# Tuning a minibinder against an isochorismatase-like protein

The target is a bacterial isochorismatase-like domain-containing protein.

Target sequence: MKEALIIIDVQNDYFEGGACELHNPRAAEARIAELISESRKLGRHIIYIRHINPDDESFFNEGTYGCEISDRIKPLPDDIVINKYCPNSFLGTELNDCLRNLGVEKLIVCGMMTHMCVDTTVRAAMDHGYDVTLVADACATMDLEINGEIIPAETVQKTYIASLAGIFATIV

Starting binder: GVAEWIGTTDDFRLYMRGQLILALFEEHRDDPALRERLARMVEKYAQEIKSPELRAYVLRQLAEEMAR

Here is the predicted structure of the unmutated complex.
């Protein structure tokens, strides 16, 4: 199988009660659960990316419940889980070696946050020569602010998806 | 004309995607397996371009790059 589902940072701090709750993260998570089920039926590779902040960060702090992958999409014992320490899932990780060893050529990407780790990873995947499909309704983000101006999460989502569309990823 | 066959958003995006992939060929001169995969990707995206003139241009760029 030449395809892999890449699940980016679906971790407890992004949900209710977490340190960095996103806009409608459970809706994206439900879509991710469907993608996981579909991928198992197709024999598609499944790779979880987990972001870890070693310390002094506001969320995903190493060793906390907030850093754990959400129970609703919990990896099976044999699923691949790759830890990362910056937005780019490839930088300083075993992800590219893992994908090459599996013979992967196409990535199906989902996860969080649309504007940060998803955006960074999709663009990096292009530089590594992967064919990328991004599942837009399986991604979640948050309000952004610049100079006192709030940019609503829905606008952030649309803008980042539009910037990737057709150039860096096929959008579905 | 170039302006004519770049006129749709989808064709423009596919053209740009092809340009980004073609740029990788030089960086990976010494990786034949990757270059073959990149070539298949460019061909795939070029076939999705609706403008025949733009599609032919992208495929000619690929042929030139593979000959290098």
């Amino acid at each position: 199988m030449k395809e892999a589902l890449i699940i980016i940072d679906v971790q407890n701090d992004y949900f209710e009660g977490g340190a960095c709750e996103l806009h409608n993260p459970r809706a994206a998570e439900a879509r991710i659960a469907e993608l996981i089920s579909e991928s198992r039926k197709l024999g598609r590779h499944i790779i979880y990316i987990r972001h870890i902040n070693p310390d002094d960060e506001s969320f995903f702090n190493e060793g906390t419940y907030g850093c754990e992958i959400s129970d609703r999409i919990k990896p099976l014992p044999d699923d691949i889980v790759i830890n990362k320490y910056c937005p780019n899932s490839f930088l300083g990780t075993e992800l590219n070696d893992c994908l090459r060893n599996l013979g992967v050529e196409k990535l199906i990407v989902c996860g969080m946050m649309t504007h940060m780790c998803v955006d960074t990873t999709v663009r990096a995947a292009m530089d590594h020569g992967y064919d990328v499909t991004l599942v837009a309704d399986a991604c979640a983000t948050m309000d952004l602010e610049i100079n006192g101006e709030i940019i609503p999460a829905e606008t952030v989502q649309k803008t980042y998806i539009a910037s990737l569309a057709g150039i860096f990823a096929t959008i579905v | 004309g170039v302006a004519e066959w770049i006129g749709t958003t989808d064709d423009f995006r596919l053209y740009m995607r092809g340009q980004l992939i073609l740029a990788l060929f030089e960086e990976h001169r010494d990786d034949p397996a990757l270059r073959e995969r990149l070539a298949r990707m460019v061909e795939k995206y070029a076939q999705e371009i609706k403008s025949p003139e733009l599609r032919a241009y992208v495929l000619r760029q690929l042929a030139e790059e593979m000959a290098r």

All structures and effects of sequence changes are inferred from computational predictions, not measured.

## Round 1

Q: Does R13L + K44S + Y45W disrupt the starting binder's association with the target?

A: Yes, predicted association is severely disrupted. Binder Arg13 originally hydrogen-bonds to the backbone of target Ala165, while binder Lys44 and Tyr45 engage target Asp131. The replacements probably forfeit these polar links, though the variant cannot be placed reliably. The starting design remains the template, the best design so far.

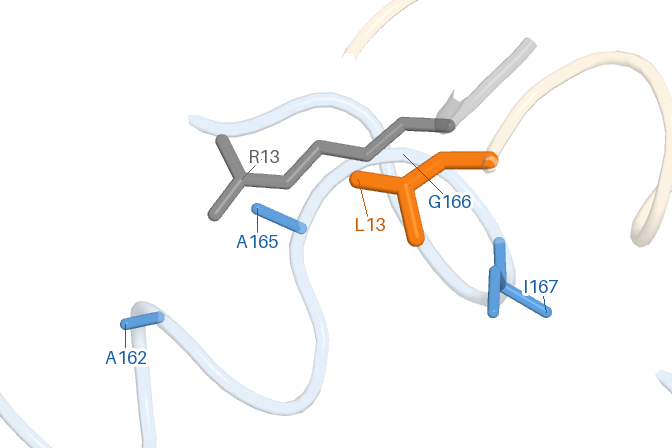
R13L near target Ala165 and Ile167, with the old side chain gray, the new one orange and target residues blue. Dashes in these pictures mark polar contacts in a single prediction; a bond that most other predictions lack is treated as absent in the text.

## Round 2

Q: Does R13A + L20Y + R37H make this a weaker binder?

A: Yes, it is predicted to be weaker. In the template, Leu20 rests against target Met126 and Phe168, and Arg37 hydrogen-bonds to the target backbone at His128 and Gly129. Tyrosine may crowd the first site and histidine fall short of the second, but no dependable structure emerges.

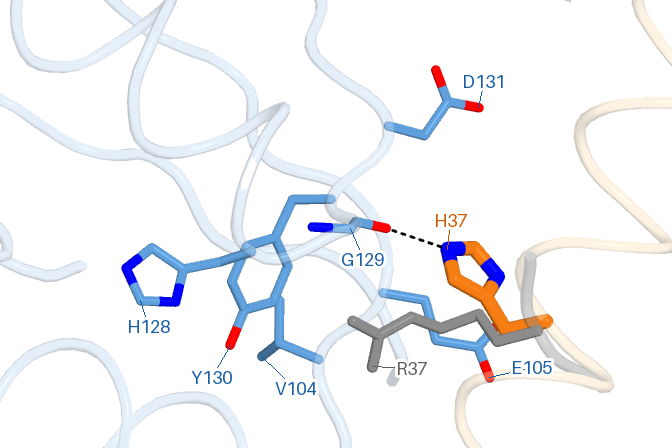
R37H near target His128, Gly129 and Tyr130.

## Round 3

Q: I'm considering ordering G18L + H28Y + K50A. Does it bind better or worse than the template?

A: Far better, by prediction, and it becomes the template. On the binder's first helix, His28 only grazes target Asp127, whereas the longer Tyr28 hydrogen-bonds to its backbone. Binder Arg17, Ile21 and Tyr45 also gain packing. Binder positions 18 and 50 make no lasting target contact, although replacing glycine may steady the helix. No single change can be credited.

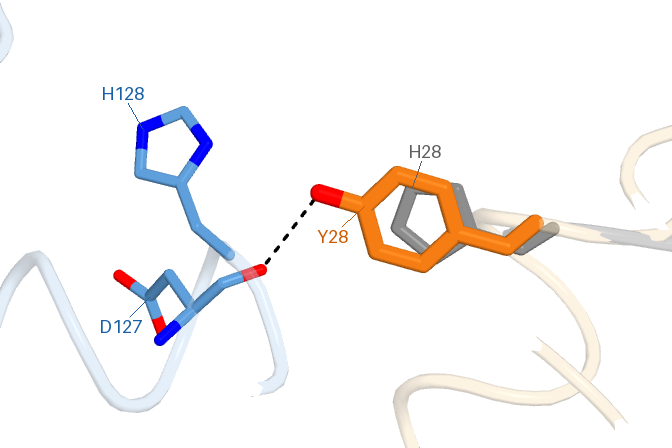
H28Y beside target Asp127 and His128.

## Round 4

Q: Is binding lower or higher after R17Y + L20W + R40K?

A: Predicted binding is much lower. Template Arg17 forms a salt bridge with target Asp131 and hydrogen-bonds to target Thr170 and the Val132 backbone. Neutral tyrosine is unlikely to reproduce that network, and tryptophan may overfill binder Leu20's site. The variant's placement is uncertain.

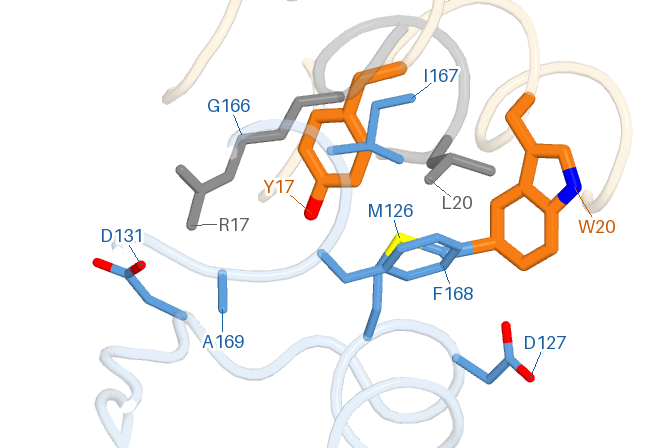
R17Y + L20W near target Met126, Asp131 and Phe168.

## Round 5

Q: How would binding shift with R13M + R17K + I21K?

A: It is expected to weaken sharply. Binder Met13 and Lys17 still touch target Ile167, but the arginines' hydrogen bonds and salt bridge disappear. Binder Lys21 also loses isoleucine's contact with target Met126. Positive charge alone seems insufficient at position 17.

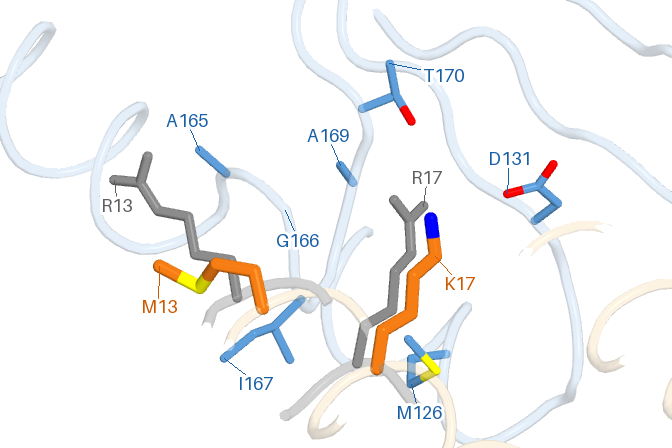
R17K + R13M near target Asp131, Ala165 and Ile167.

## Round 6

Q: Is D31E + L34F + M41R predicted to bind more strongly?

A: No, it is modelled to bind more weakly. Binder Glu31 keeps the salt bridge to target Arg100, and Phe34 and Arg41 both reach target Gly129. However, binder Tyr28 and Arg37 lose their hydrogen bonds to the target backbone, which may outweigh the gains.

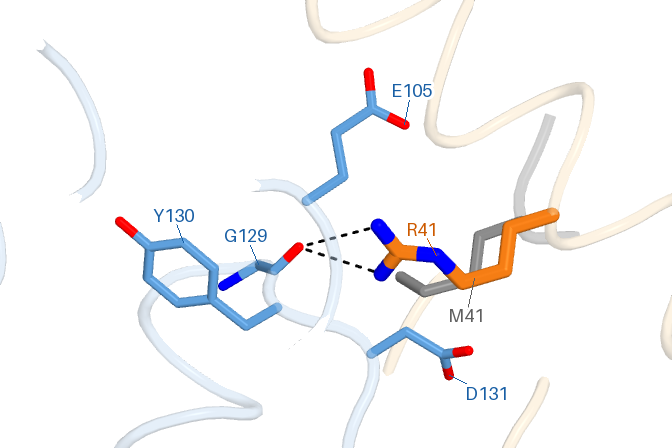
M41R near target Gly129, Tyr130 and Asp131.

## Round 7

Q: Does R13A + I21L + L24R disrupt association?

A: Yes, predicted association suffers greatly. Binder Leu21 still meets target Met126, and Arg24 adds a salt bridge to target Asp127. Binder Ala13, however, loses target Ala165 and Ile167, retaining only Gly166. That shortening plausibly contributes.

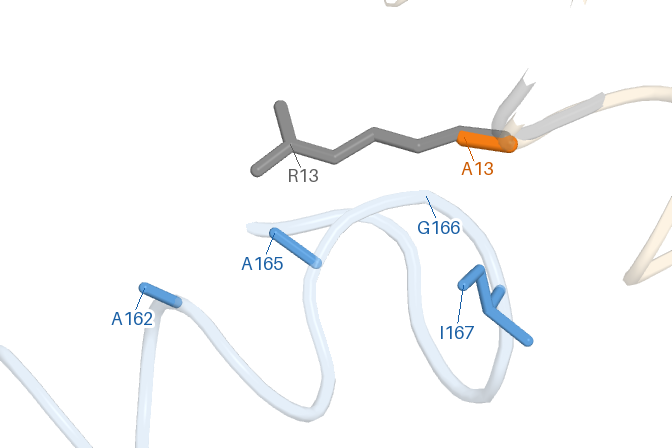
R13A beside target Ala165, Gly166 and Ile167.

## Round 8

Q: Does R13Q + L24A + S51N make the binder weaker?

A: Yes, far weaker in the prediction. Binder Gln13 preserves the hydrogen bond to target Ala165, but Ala24 no longer reaches target Asp127, and Ile21 loses target Met126. Binder loop position 51 has no stable target contact either way. Thinner packing along the first helix may be responsible.

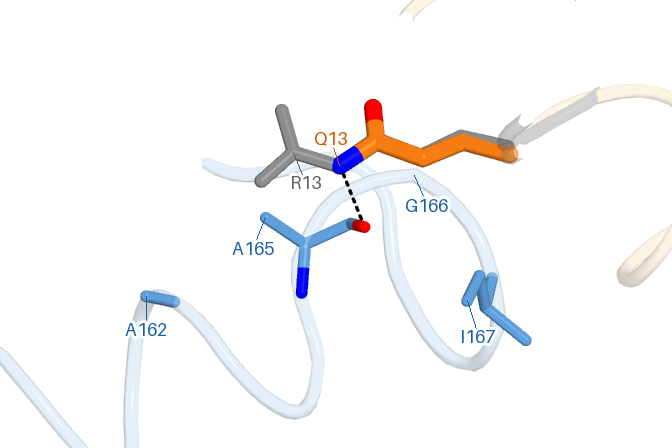
R13Q beside target Ala165, Gly166 and Ile167.

## Round 9

Q: If I order M16I + R17N + M41V, should I expect better or worse binding?

A: Expect much worse binding. Template Met16 lies against target Ile167, and Met41 against target Tyr130 and Asp131. Shorter, branched replacements may miss these surfaces, and asparagine lacks binder Arg17's reach and charge. There is no trustworthy complex to check this against.

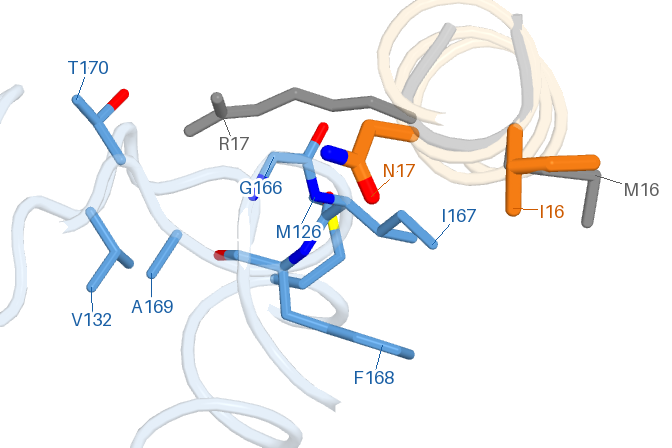
R17N + M16I laid onto the template's pose, near target Val132, Ile167 and Thr170.

## Round 10

Q: Is binding lower or higher after D31T + R37V + Y45S?

A: Computed binding is far lower. Template Asp31, Arg37 and Tyr45 make polar links to target Arg100, Gly129 and Asp131, respectively. Small, neutral replacements probably cannot maintain them, though the variant's position is unresolved.

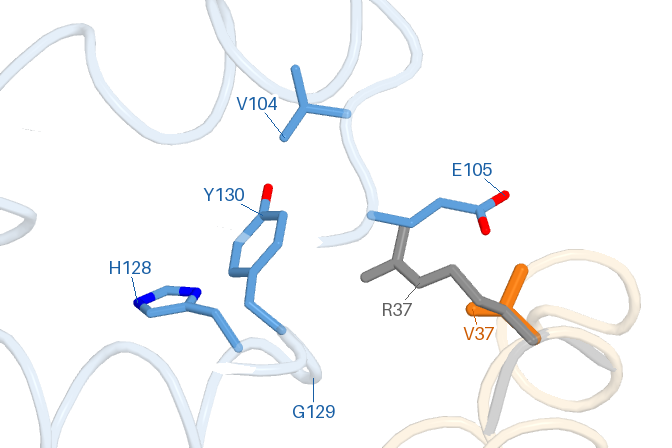
R37V laid onto the template's pose, near target Glu105 and Gly129.

## Round 11

Q: How would binding shift with R13D + R17M + R40M?

A: It is predicted to fall steeply. Three binder arginines go, including Arg40, which pairs with target Glu105. Methionine cannot form salt bridges, and aspartate cannot donate Arg13's hydrogen bond. Without a reliable bound structure, this explanation remains an inference.

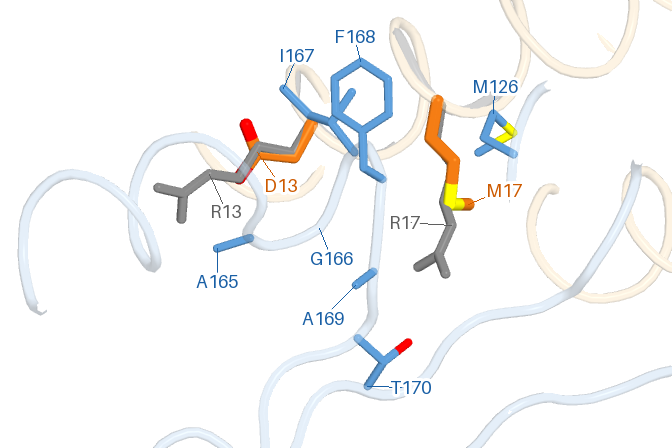
R17M + R13D laid onto the template's pose, near target Ala165, Ile167 and Thr170.

## Round 12

Q: Is R13Q + Y28T + R37K predicted to bind more strongly?

A: No, the prediction is much weaker binding. Binder Gln13 again holds target Ala165, but Thr28 and Lys37 lose the hydrogen bonds to the target backbone at Asp127 and Gly129. As in round 6, losing those bonds accompanies a decline, suggesting that they matter.

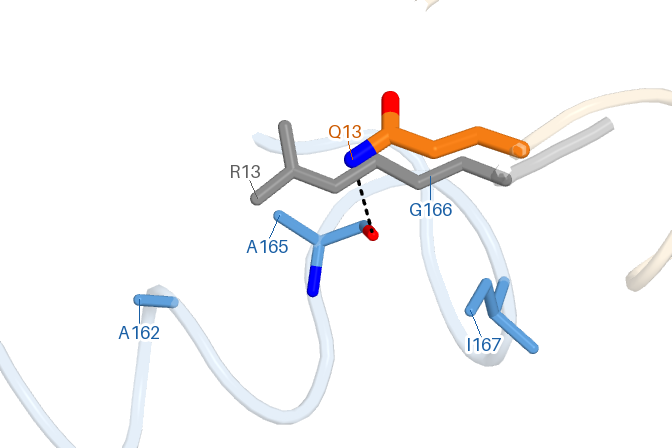
R13Q near target Ala162, Ala165 and Ile167.

## Round 13

Q: Does R13M + M41N + Y45R disrupt association?

A: Yes, modelled association is badly disrupted. Binder Arg45 gains a salt bridge to target Asp131, but Asn41 only brushes that residue. Binder Met13 cannot hydrogen-bond to target Ala165, and Arg17 loses its bond to target Val132. The new charge pair apparently cannot compensate.

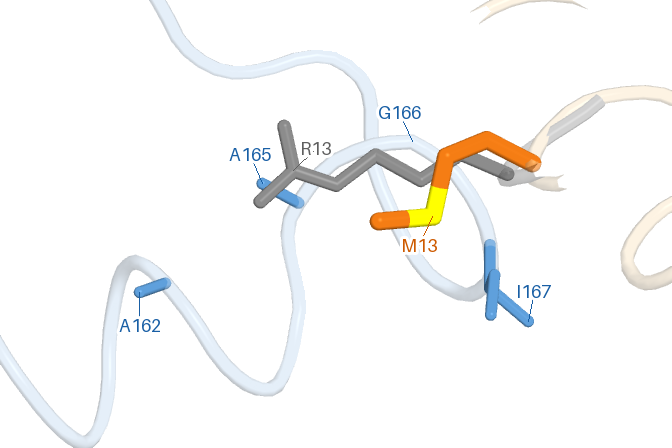
R13M beside target Ala165, Gly166 and Ile167.

## Round 14

Q: Does R13N + L14F + Y45R make the binder weaker?

A: Yes, it is computed to be much weaker. Binder Asn13 may be too short to cover target Ala165 through Ile167, and Phe14 adds bulk where leucine only skims target Gly166. Binder Tyr45's ring, which lies against target Asp131, also goes. No convincing arrangement emerges to separate these effects.

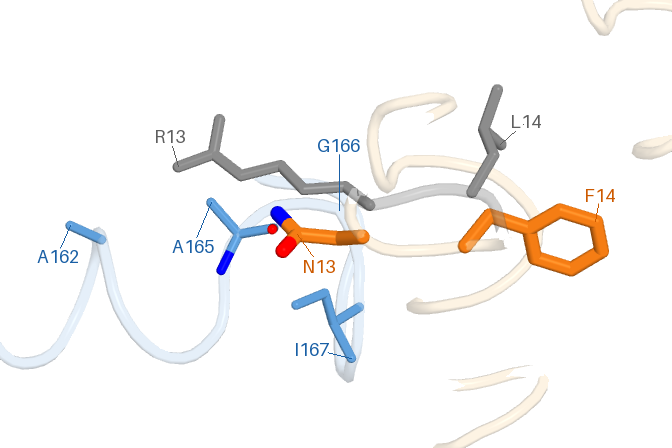
R13N + L14F laid onto the template's pose, near target Ala165 and Gly166.

## Round 15

Q: I'm weighing an order of R17N + L34T + M41R. Does it bind better or worse?

A: Worse; predicted binding drops sharply. Template Leu34 has only marginal target contact, so losing binder Arg17's network or altering Met41's packing seems the likelier cause. The variant's own contacts cannot be assigned with confidence.

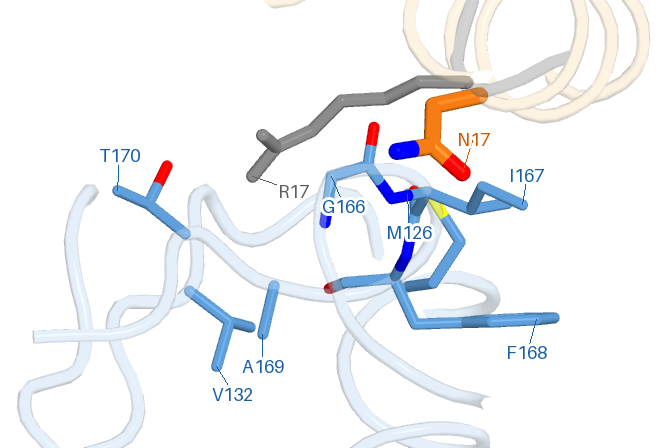
R17N laid onto the template's pose, near target Val132, Ala169 and Thr170.

## Round 16

Q: Is binding lower or higher after L24R + K44R + A56E?

A: Lower, by prediction. Binder Arg24 adds a salt bridge to target Asp127, Arg44 keeps the one to target Asp131, and position 56 on the third helix makes no persistent contact. These contacts do not explain the decline.

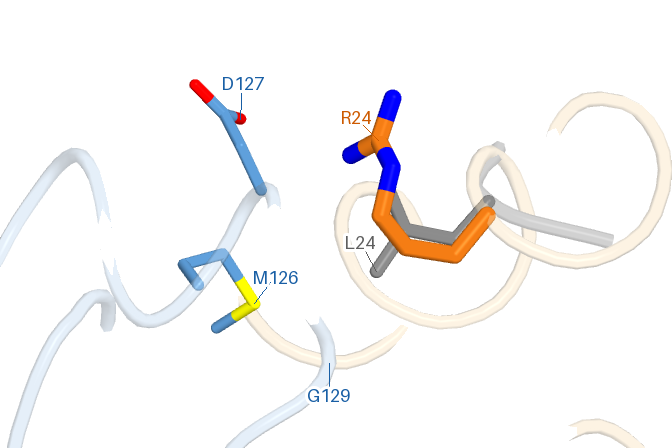
L24R near target Met126, Asp127 and Gly129.

## Round 17

Q: How would binding shift with G7N + T9L + D31E?

A: It is expected to strengthen, and this variant becomes the template. Binder loop residue Glu31 keeps aspartate's salt bridge to target Arg100, while positions 7 and 9 have no lasting target contact before or after. The contacts leave the gain unexplained, and D31E also appears in round 6's decline.

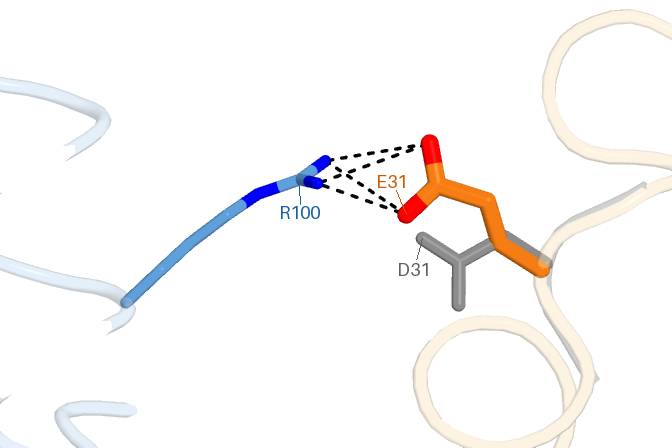
D31E beside target Arg100.

## The resulting design

The best design overall carries G18L + H28Y + K50A from round 3 and G7N + T9L + D31E from round 17. It is predicted to bind far better than the start, with a confidently modelled interface.

Final binder: GVAEWINTLDDFRLYMRLQLILALFEEYRDEPALRERLARMVEKYAQEIASPELRAYVLRQLAEEMAR

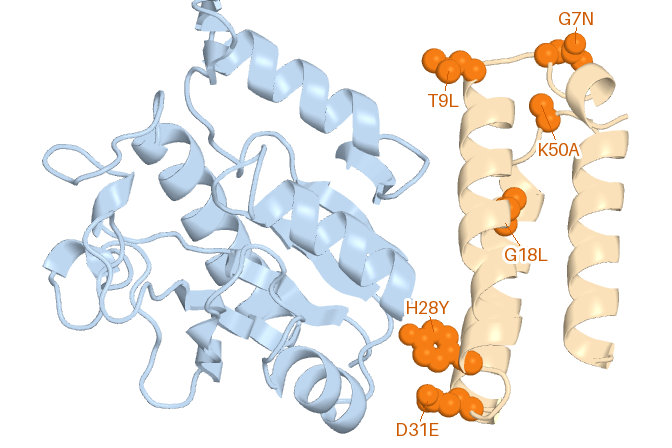
The final complex, with the target pale blue, the binder pale orange and side chains that differ from the start as orange spheres.

## What this target wants

On the binder's first helix, the predictions favor Arg13 and Arg17, which combine packing around target Ile167 with hydrogen bonds to the target backbone. Every variant replacing either fares worse, although always alongside other changes. Hydrophobic binder residues Met16, Leu20, Ile21 and Leu24 cover target Ile167, Phe168, Met126 and Asp127, and binder Tyr28 adds another backbone hydrogen bond.

Beyond that helix, the favored design places an acidic residue at 31 opposite target Arg100, Arg37 against the target backbone and Arg40 by target Glu105. Binder Met41, Lys44 and Tyr45 surround target Asp131 with packing, charge and a hydrogen bond.

The predictions discourage shortening these side chains, assuming that lysine can stand in for arginine, or trading packing residues for extra charges: variants with arginine at binder position 24, 41 or 45 all fare worse, even when a new salt bridge forms.